The target is a type I restriction enzyme R protein N-terminal domain-containing protein from Bacteroidota.

Target sequence: MQLKFPTYKFKTKSEQNTNYVFDIVRKKYVVLTPEEWVRQHVLHYLTLDKNYPYSLLAVERGLNVNGRKKRFDVLAFNKNGQPQLLIECKSPDIEINIAVFEQIAVYNSAFGVKQLLVTNGLQHIVVQYTADFKEYTFLEDVPEWESDVLM

Starting nanobody, numbered sequentially along the chain: AVQLQASGGGFVQPGGSLRLSCAASGFTFDRSAMNWFRQAPGKEREFVSEIYGIEGATYYADSVKGRFTISRDNSKNTVYLQMNSLRAEDTATYYCAKPRGIGSLFKPKYYWGQGTQVTVSS

In silico complex, binder last:
Amino acid sequence: MQLKFPTYKFKTKSEQNTNYVFDIVRKKYVVLTPEEWVRQHVLHYLTLDKNYPYSLLAVERGLNVNGRKKRFDVLAFNKNGQPQLLIECKSPDIEINIAVFEQIAVYNSAFGVKQLLVTNGLQHIVVQYTADFKEYTFLEDVPEWESDVLM
Amino acid sequence: AVQLQASGGGFVQPGGSLRLSCAASGFTFDRSAMNWFRQAPGKEREFVSEIYGIEGATYYADSVKGRFTISRDNSKNTVYLQMNSLRAEDTATYYCAKPRGIGSLFKPKYYWGQGTQVTVSS
């Protein structure tokens, strides 16, 4: 399925009628589901097009962020090792409209991560929260890893 | 800097054909989607066609399906729009475009080429 990302070369394999894709962050093959296809595109976009270091990405891990425990799809850290970009991946068949996005943004505001990407691989929404996390602004794109978001 | 140079527009009779070209530079062409849009006088700019990177998946507006063919030559960093069976309603300025960034749903941005005029008249 073609997603709305740059084109990447993926390592894939099939075993016993199950398709797998190589996860470049976790360094292992994972089952290729529609949501995993979106997640793997996100990982390639962040590393290959936005200069995020592999070592500063966490994938499907339970992490304690802002005093709260959550299992994140993808979490990216800044150069100081602090969480900066939270990513929620959905299957491409799950529509993301403004009402759906607002519920996700309210829920994720509690974790104190300043930037949020929500994507189903065909629709992408990127926001930056205000300092108090009560509001957000839409961004054109995921910021490049070394960009100064405080400028 | 991203540069897009569109050419190939002109006057043509209904039922005729034209081929538009767009030479691109300043980015990794073979991984990037490329687009054609058009704008008739007094109307909003509208999507015409899109082609994806190395494998070249293609998409078309319903109004042009079966008549227009988008293609690319990655060795020449060029995208083409072959327009066949042209109709009066295809009269517009045609724009080559490249998505800027990820294509955020609420803040979509493109790099735009110069428009090339296509006029279909009897």
């Amino acid at each position: 399925m073609q997603l709305k990302f740059p084109t990447y070369k993926f390592k894939t394999k099939s075993e016993q009628n199950t398709n797998y894709v190589f996860d470049i962050v976790r360094k292992k093959y994972v089952v290729l589901t529609p949501e995993e296809w979106v997640r793997q595109h996100v990982l390639h976009y962040l590393t290959l097009d936005k200069n995020y270091p592999y070592s500063l990405l966490a994938v499907e891990r339970g992490l304690n962020v802002n005093g709260r425990k959550k299992r994140f799809d993808v979490l990216a850290f800044n150069k100081n090792g602090q969480p900066q970009l939270l990513i929620e991946c959905k299957s491409p068949d799950i529509e993301i409209n403004i009402a759906v996005f607002e519920q996700i943004a309210v829920y994720n505001s509690a974790f104190g991560v300043k930037q949020l990407l929500v994507t189903n691989g065909l629709q992408h929404i990127v926001v930056q929260y205000t300092a108090d996390f009560k509001e957000y602004t839409f961004l054109e794109d995921v910021p490049e890893w070394e960009s100064d978001v405080l400028m | 800097a991203v540069q897009l140079q569109a050419s190939g527009g002109g006057f043509v009779q209904p039922g005729g054909s034209l081929r538009l070209s767009c030479a691109a530079s300043g980015f990794t062409f073979d991984r990037s989607a490329m687009n054609w849009f058009r704008q008739a006088p007094g109307k909003e700019r509208e999507f015409v066609s899109e082609i994806y990177g190395i494998e070249g998946a293609t998409y078309y507006a319903d109004s042009v399906k079966g008549r227009f063919t988008i293609s690319r030559d990655n060795s020449k960093n060029t995208v083409y729009l072959q327009m066949n069976s042209l109709r009066a309603e295809d009269t517009a300025t045609y724009y080559c475009a490249k998505p800027r960034g990820i294509g955020s749903l609420f803040k979509p941005k493109y790099y735009w080429g110069q428009g090339t005029q296509v006029t279909v008249s009897s």

Plausible as they may be, all the structures and binding effects here are computed predictions, not measurements.

## Round 1: Tyr52 to Ala

Mutating Tyr52 to Ala in the nanobody's CDR2 loop is expected to hurt badly. The tyrosine rests against the target's Gln2 and Lys4, and without it the nanobody has no reliable modelled placement. Alanine is probably too small to cover that surface.

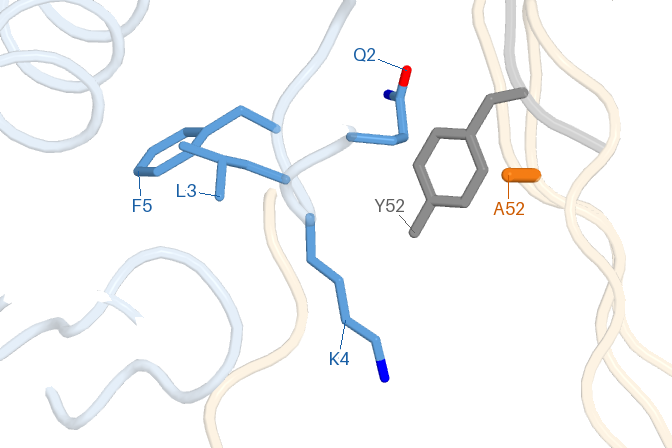
Tyr52 to Ala, with the old side chain in gray, the new one in orange, and target residues Gln2 through Phe5 in blue. In every panel, a dashed line is a polar contact in that particular model; only those that persist from model to model count as bonds in the text.

## Round 2: Lys107 to Asn

In CDR3, Lys107 to Asn leaves predicted binding about the same, so the baseline stays. Lysine lies along the target's Phe138, Leu139 and Glu140, whereas asparagine hydrogen-bonds to the Phe138 backbone. The nanobody's Phe106 gains contact with target Asn97 and Phe101, but hydrogen bonds to target Thr7 and Tyr45 disappear. These changes may cancel out.

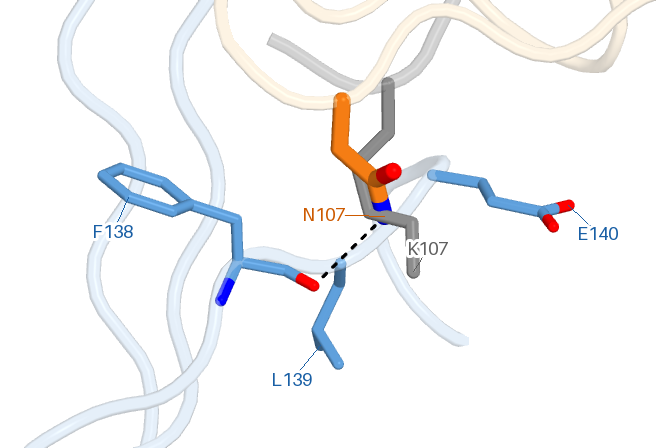
Lys107 to Asn beside the target's Phe138, Leu139 and Glu140.

## Round 3: Lys109 to Val

Lys109 to Val, also in CDR3, is expected neither to help nor to hurt, and is not kept. Either side chain touches the target's Glu140. Elsewhere, nanobody Arg31 and Tyr59 pick up contacts with target Pro6 and Lys4, respectively, while nanobody Gly53 loses its hydrogen bond to target Thr7.

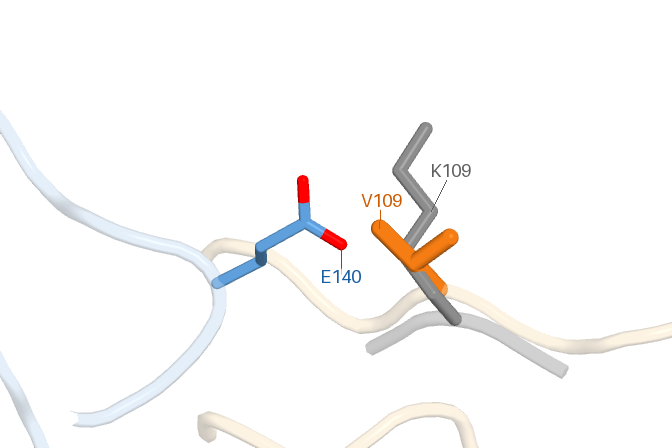
Lys109 to Val next to the target's Glu140.

## Round 4: Gly101 to Arg

Gly101 to Arg brings a large predicted loss. This CDR3 glycine only grazes the target's Tyr45 and Asp141, yet the mutant cannot be placed with confidence. Arginine might seem a natural partner for aspartate, but there may be no room for it, or the loop may need glycine's backbone flexibility.

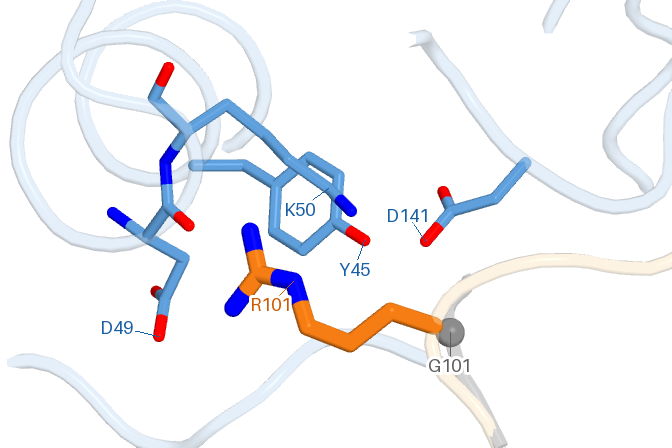
Gly101 to Arg, laid onto the baseline pose near target Tyr45, Asp49, Lys50 and Asp141.

## Round 5: Tyr52 to Gly

With Tyr52 to Gly, the nanobody is predicted to bind far more weakly. The side chain that met target Gln2 and Lys4 is gone entirely, and no convincing complex emerges. Together with the alanine result, this suggests that position 52 needs some bulk.

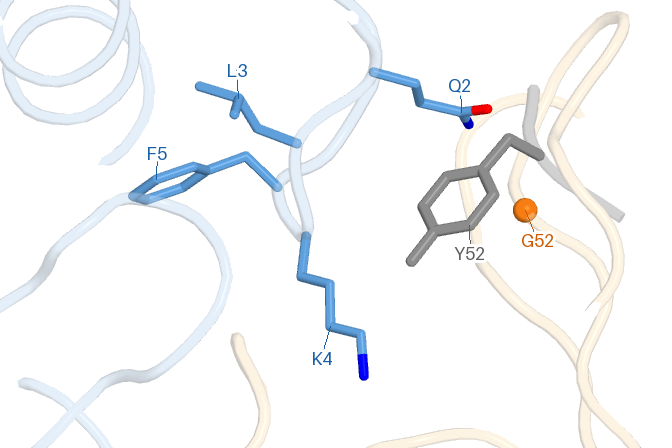
Tyr52 to Gly alongside target residues Gln2 through Phe5.

## Round 6: Arg31 to Ile

Changing Arg31 to Ile in CDR1 is expected to hurt. Arginine forms a salt bridge with the target's Asp49, and its backbone hydrogen-bonds to that of target Thr7. Isoleucine merely brushes the target's Pro6 and Thr7, and nanobody Gly53 also lets go of Thr7. The missing salt bridge is the likelier cause, since round 2 loses the same hydrogen bonds at no net predicted cost.

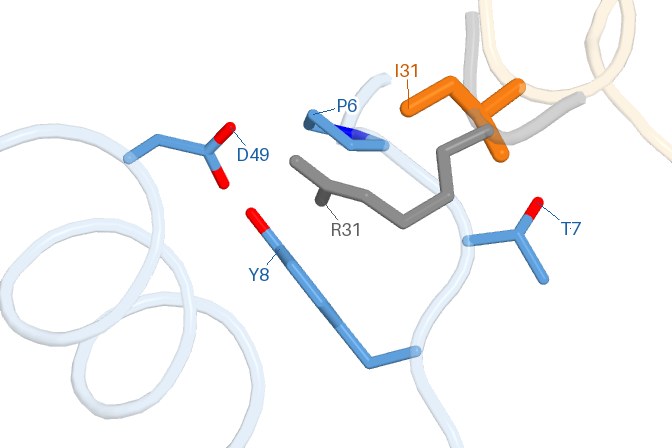
Arg31 to Ile with the target's Pro6, Thr7, Tyr8 and Asp49.

## Round 7: Positions 54, 59 and 102

Combining Ile54 to Glu, Tyr59 to His and Ile102 to Lys gives a large predicted loss, with no dependable binding arrangement. In the baseline, Ile54 and Tyr59 of CDR2 only skim target Thr7 and Gln2, respectively. Ile102 of CDR3 nestles among the target's Phe5, Tyr45, His124 and Asp141, with backbone hydrogen bonds to Tyr45 and Asp141. Putting a charge in that largely aromatic site is the main suspect, though no variant tests it alone.

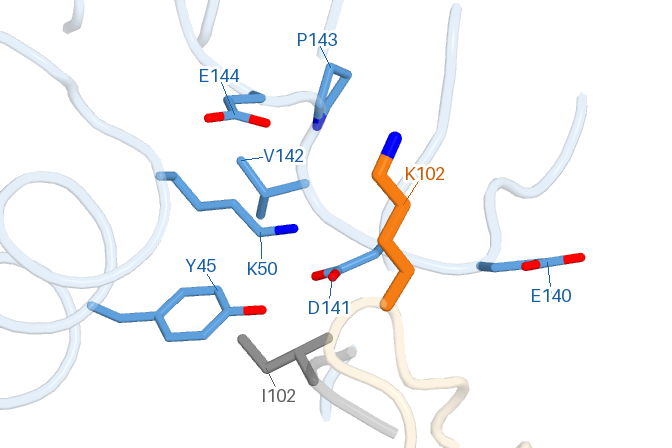
Ile102 to Lys, laid onto the baseline pose near target Tyr45, Lys50 and Glu140 through Glu144.

## Round 8: Positions 52, 57 and 105

Together, Tyr52 to Leu, Ala57 to Ser and Leu105 to Ile are expected to help, and all three enter the baseline. Leu52 preserves contact with target Gln2 and Lys4, so an aromatic ring appears unnecessary. Where Ala57 simply touches Gln2, serine hydrogen-bonds to it through both backbone and hydroxyl.

In CDR3, Ile105 retains the backbone bond to target His124 and the contact with Ile125, and also reaches Gln123. Nanobody Gly53 switches its hydrogen bond from target Thr7 to Gln2, nanobody Tyr59 meets Lys4, and nanobody Arg31 loses its backbone bond to Thr7. No single mutation can take the credit.

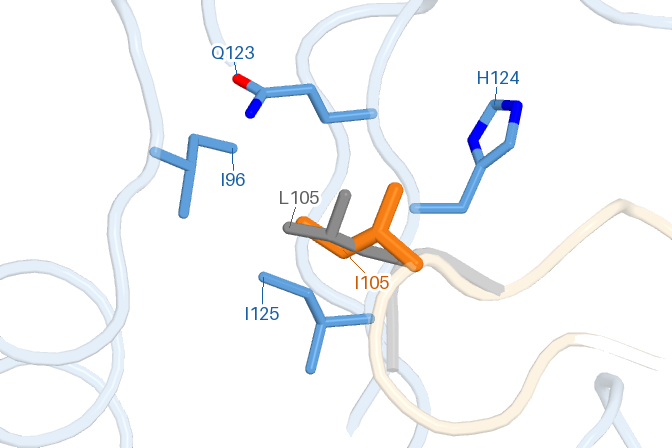
Leu105 to Ile beside the target's Ile96, Gln123, His124 and Ile125.

## Round 9: Positions 52, 104 and 106

A variant carrying Leu52 to Lys, Ser104 to Asp and Phe106 to Leu is predicted to bind much more weakly than the new baseline, and its placement is uncertain. Each mutation could contribute. Lys52 brings positive charge toward target Lys4. Asp104 puts negative charge beside target Glu140, replacing a serine that hydrogen-bonds to the backbone of target Leu139. Leu106 offers less surface than phenylalanine to the target's hydrophobic Ile98, Ile125 and Phe138.

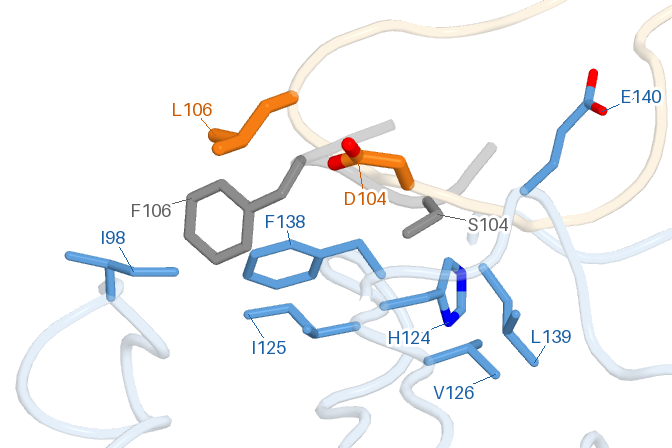
Ser104 to Asp and Phe106 to Leu, with target residues including Ile98, Ile125, Phe138, Leu139 and Glu140.

## Round 10: Ile54 to Gly

Ile54 to Gly yields a predicted gain and is carried forward. Isoleucine leans on the target's Thr7, while glycine makes only glancing contact with Gln2 and Thr7. The contacts do not explain the gain, though glycine may let CDR2 adopt a more comfortable shape.

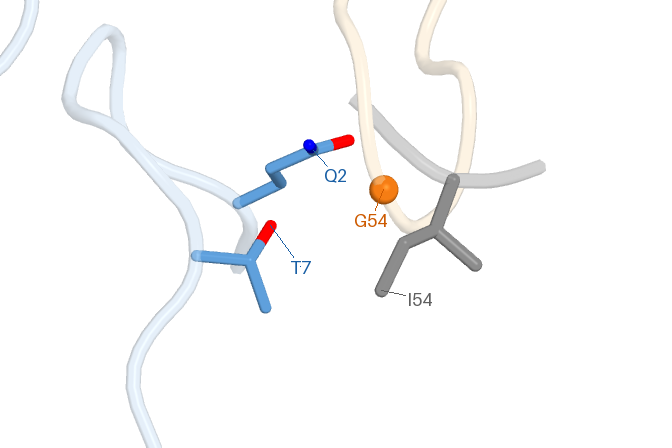
Ile54 to Gly near the target's Gln2 and Thr7.

## Round 11: Ser32 to Tyr

With Ser32 to Tyr in CDR1, the nanobody is predicted to bind more tightly, and this becomes the baseline. Serine has no consistent partner on the target, but tyrosine reaches Pro6, and aromatic rings often sit well against proline. Nanobody Arg31 also regains its backbone bond to target Thr7, while nanobody Ile102 gains a backbone bond to target Tyr45 and contact with Leu117. The benefit may therefore extend beyond the new ring.

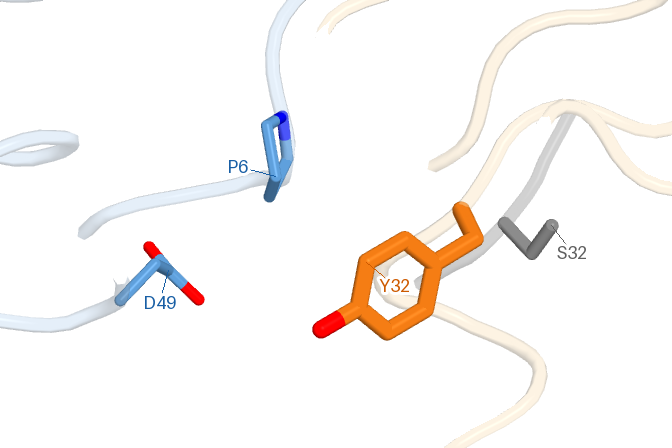
Ser32 to Tyr with the target's Pro6 and Asp49.

## Round 12: Positions 50, 54 and 57

The CDR2 mutations Glu50 to Asp, Gly54 to Thr and Ser57 to Thr add up to a predicted loss. Asp50 keeps the baseline's salt bridge to target Lys4, and Thr57 keeps the hydrogen bonds to target Gln2. Thr54 preserves a backbone bond that Gly54 now makes to target Thr7, and adds packing there. What disappears is the bond from nanobody Gly53 to Gln2. The branched threonines may constrain the loop, but the three effects cannot be separated.

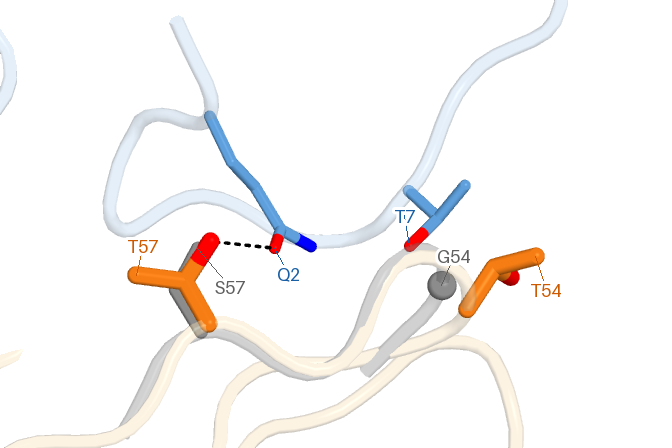
Ser57 to Thr and Gly54 to Thr near the target's Gln2 and Thr7.

## Round 13: Arg31 to Tyr

Arg31 to Tyr is expected to hurt. Tyrosine maintains the backbone pairing with target Thr7, but gives up arginine's other hydrogen bonds to that residue and the salt bridge to Asp49. Nanobody Ile102 also loses touch with target Leu117. Both uncharged replacements at position 31 fall short, suggesting that the positive charge matters.

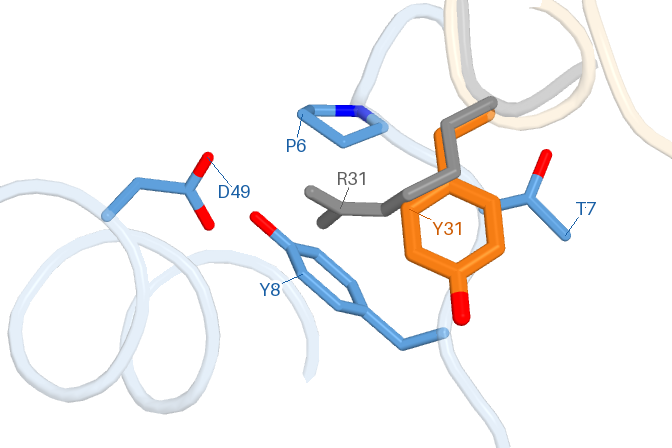
Arg31 to Tyr beside the target's Pro6, Thr7, Tyr8 and Asp49.

## Round 14: Lys109 to Val

On the current baseline, Lys109 to Val again makes little predicted difference, and lysine stays. This time the mutation removes a salt bridge to target Glu140, although valine still touches that residue. The nanobody's Arg100 forms its own salt bridge to Glu140, which may compensate.

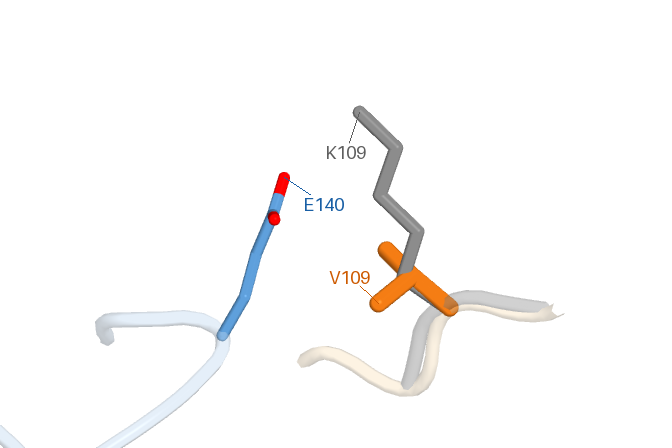
Lys109 to Val with the target's Glu140.

## Round 15: Ser104 to Phe

The Ser104 to Phe mutant is predicted to bind more weakly. Phenylalanine spreads across the target's His124 through Val126 and Glu140 through Val142, but cannot make serine's hydrogen bond to the Leu139 backbone. Nearby, nanobody Ile102 loses its backbone bonds to target Tyr45 and Asp141 and its contact with Leu117. The ring seems to gain surface at the cost of unsettling CDR3.

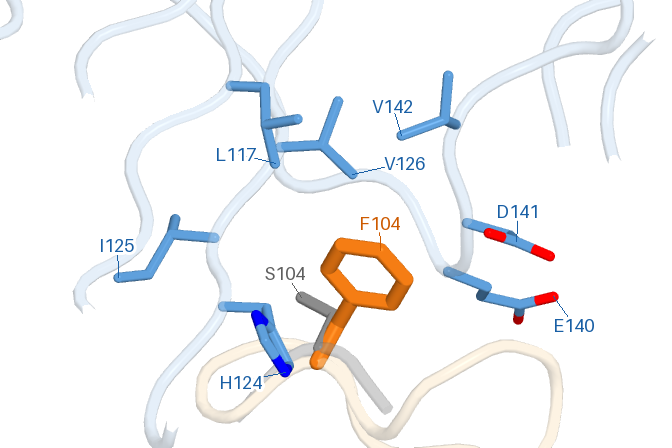
Ser104 to Phe among target Leu117, His124 through Val126, and Glu140 through Val142.

## The final design

The best design is the one from round 11, which is predicted to bind far more tightly than the start and has a confidently modelled interface. It carries Ser32 to Tyr, Tyr52 to Leu, Ile54 to Gly, Ala57 to Ser and Leu105 to Ile.

Final sequence: AVQLQASGGGFVQPGGSLRLSCAASGFTFDRYAMNWFRQAPGKEREFVSEILGGEGSTYYADSVKGRFTISRDNSKNTVYLQMNSLRAEDTATYYCAKPRGIGSIFKPKYYWGQGTQVTVSS

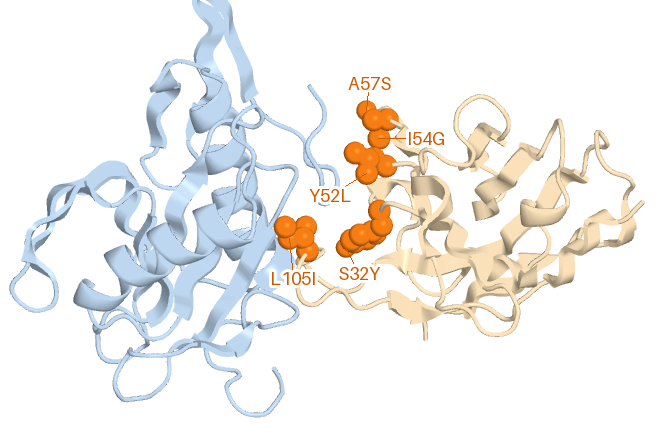
The final complex, with the target in pale blue, the nanobody in pale orange and the mutated side chains as orange spheres.

## What this target wants

In CDR3, the predictions favor hydrophobic side chains supported by backbone hydrogen bonds. Ile102 sits among target Phe5, Tyr45, Leu117 and His124, Ile105 runs along the target's His124 strand, and Phe106 covers target Ile98, Ile125 and Phe138. A small hydrogen-bonding serine suits position 104, while positions 107 and 109 tolerate the replacements tried.

Against the target's N-terminal stretch, the predictions favor a substantial uncharged side chain such as leucine at nanobody position 52, glycine at 54 and, as part of a combined change, serine at 57 facing target Gln2. Nanobody Glu50 pairs with target Lys4. In CDR1, they favor Arg31 opposite target Asp49 and Tyr32 against target Pro6.

The predictions argue against shrinking position 52 to alanine or glycine, removing the charge at 31, and putting bulky residues at 101 or 104. New charges at 52, 102 and 104 also look risky, though that evidence comes only from combined mutations.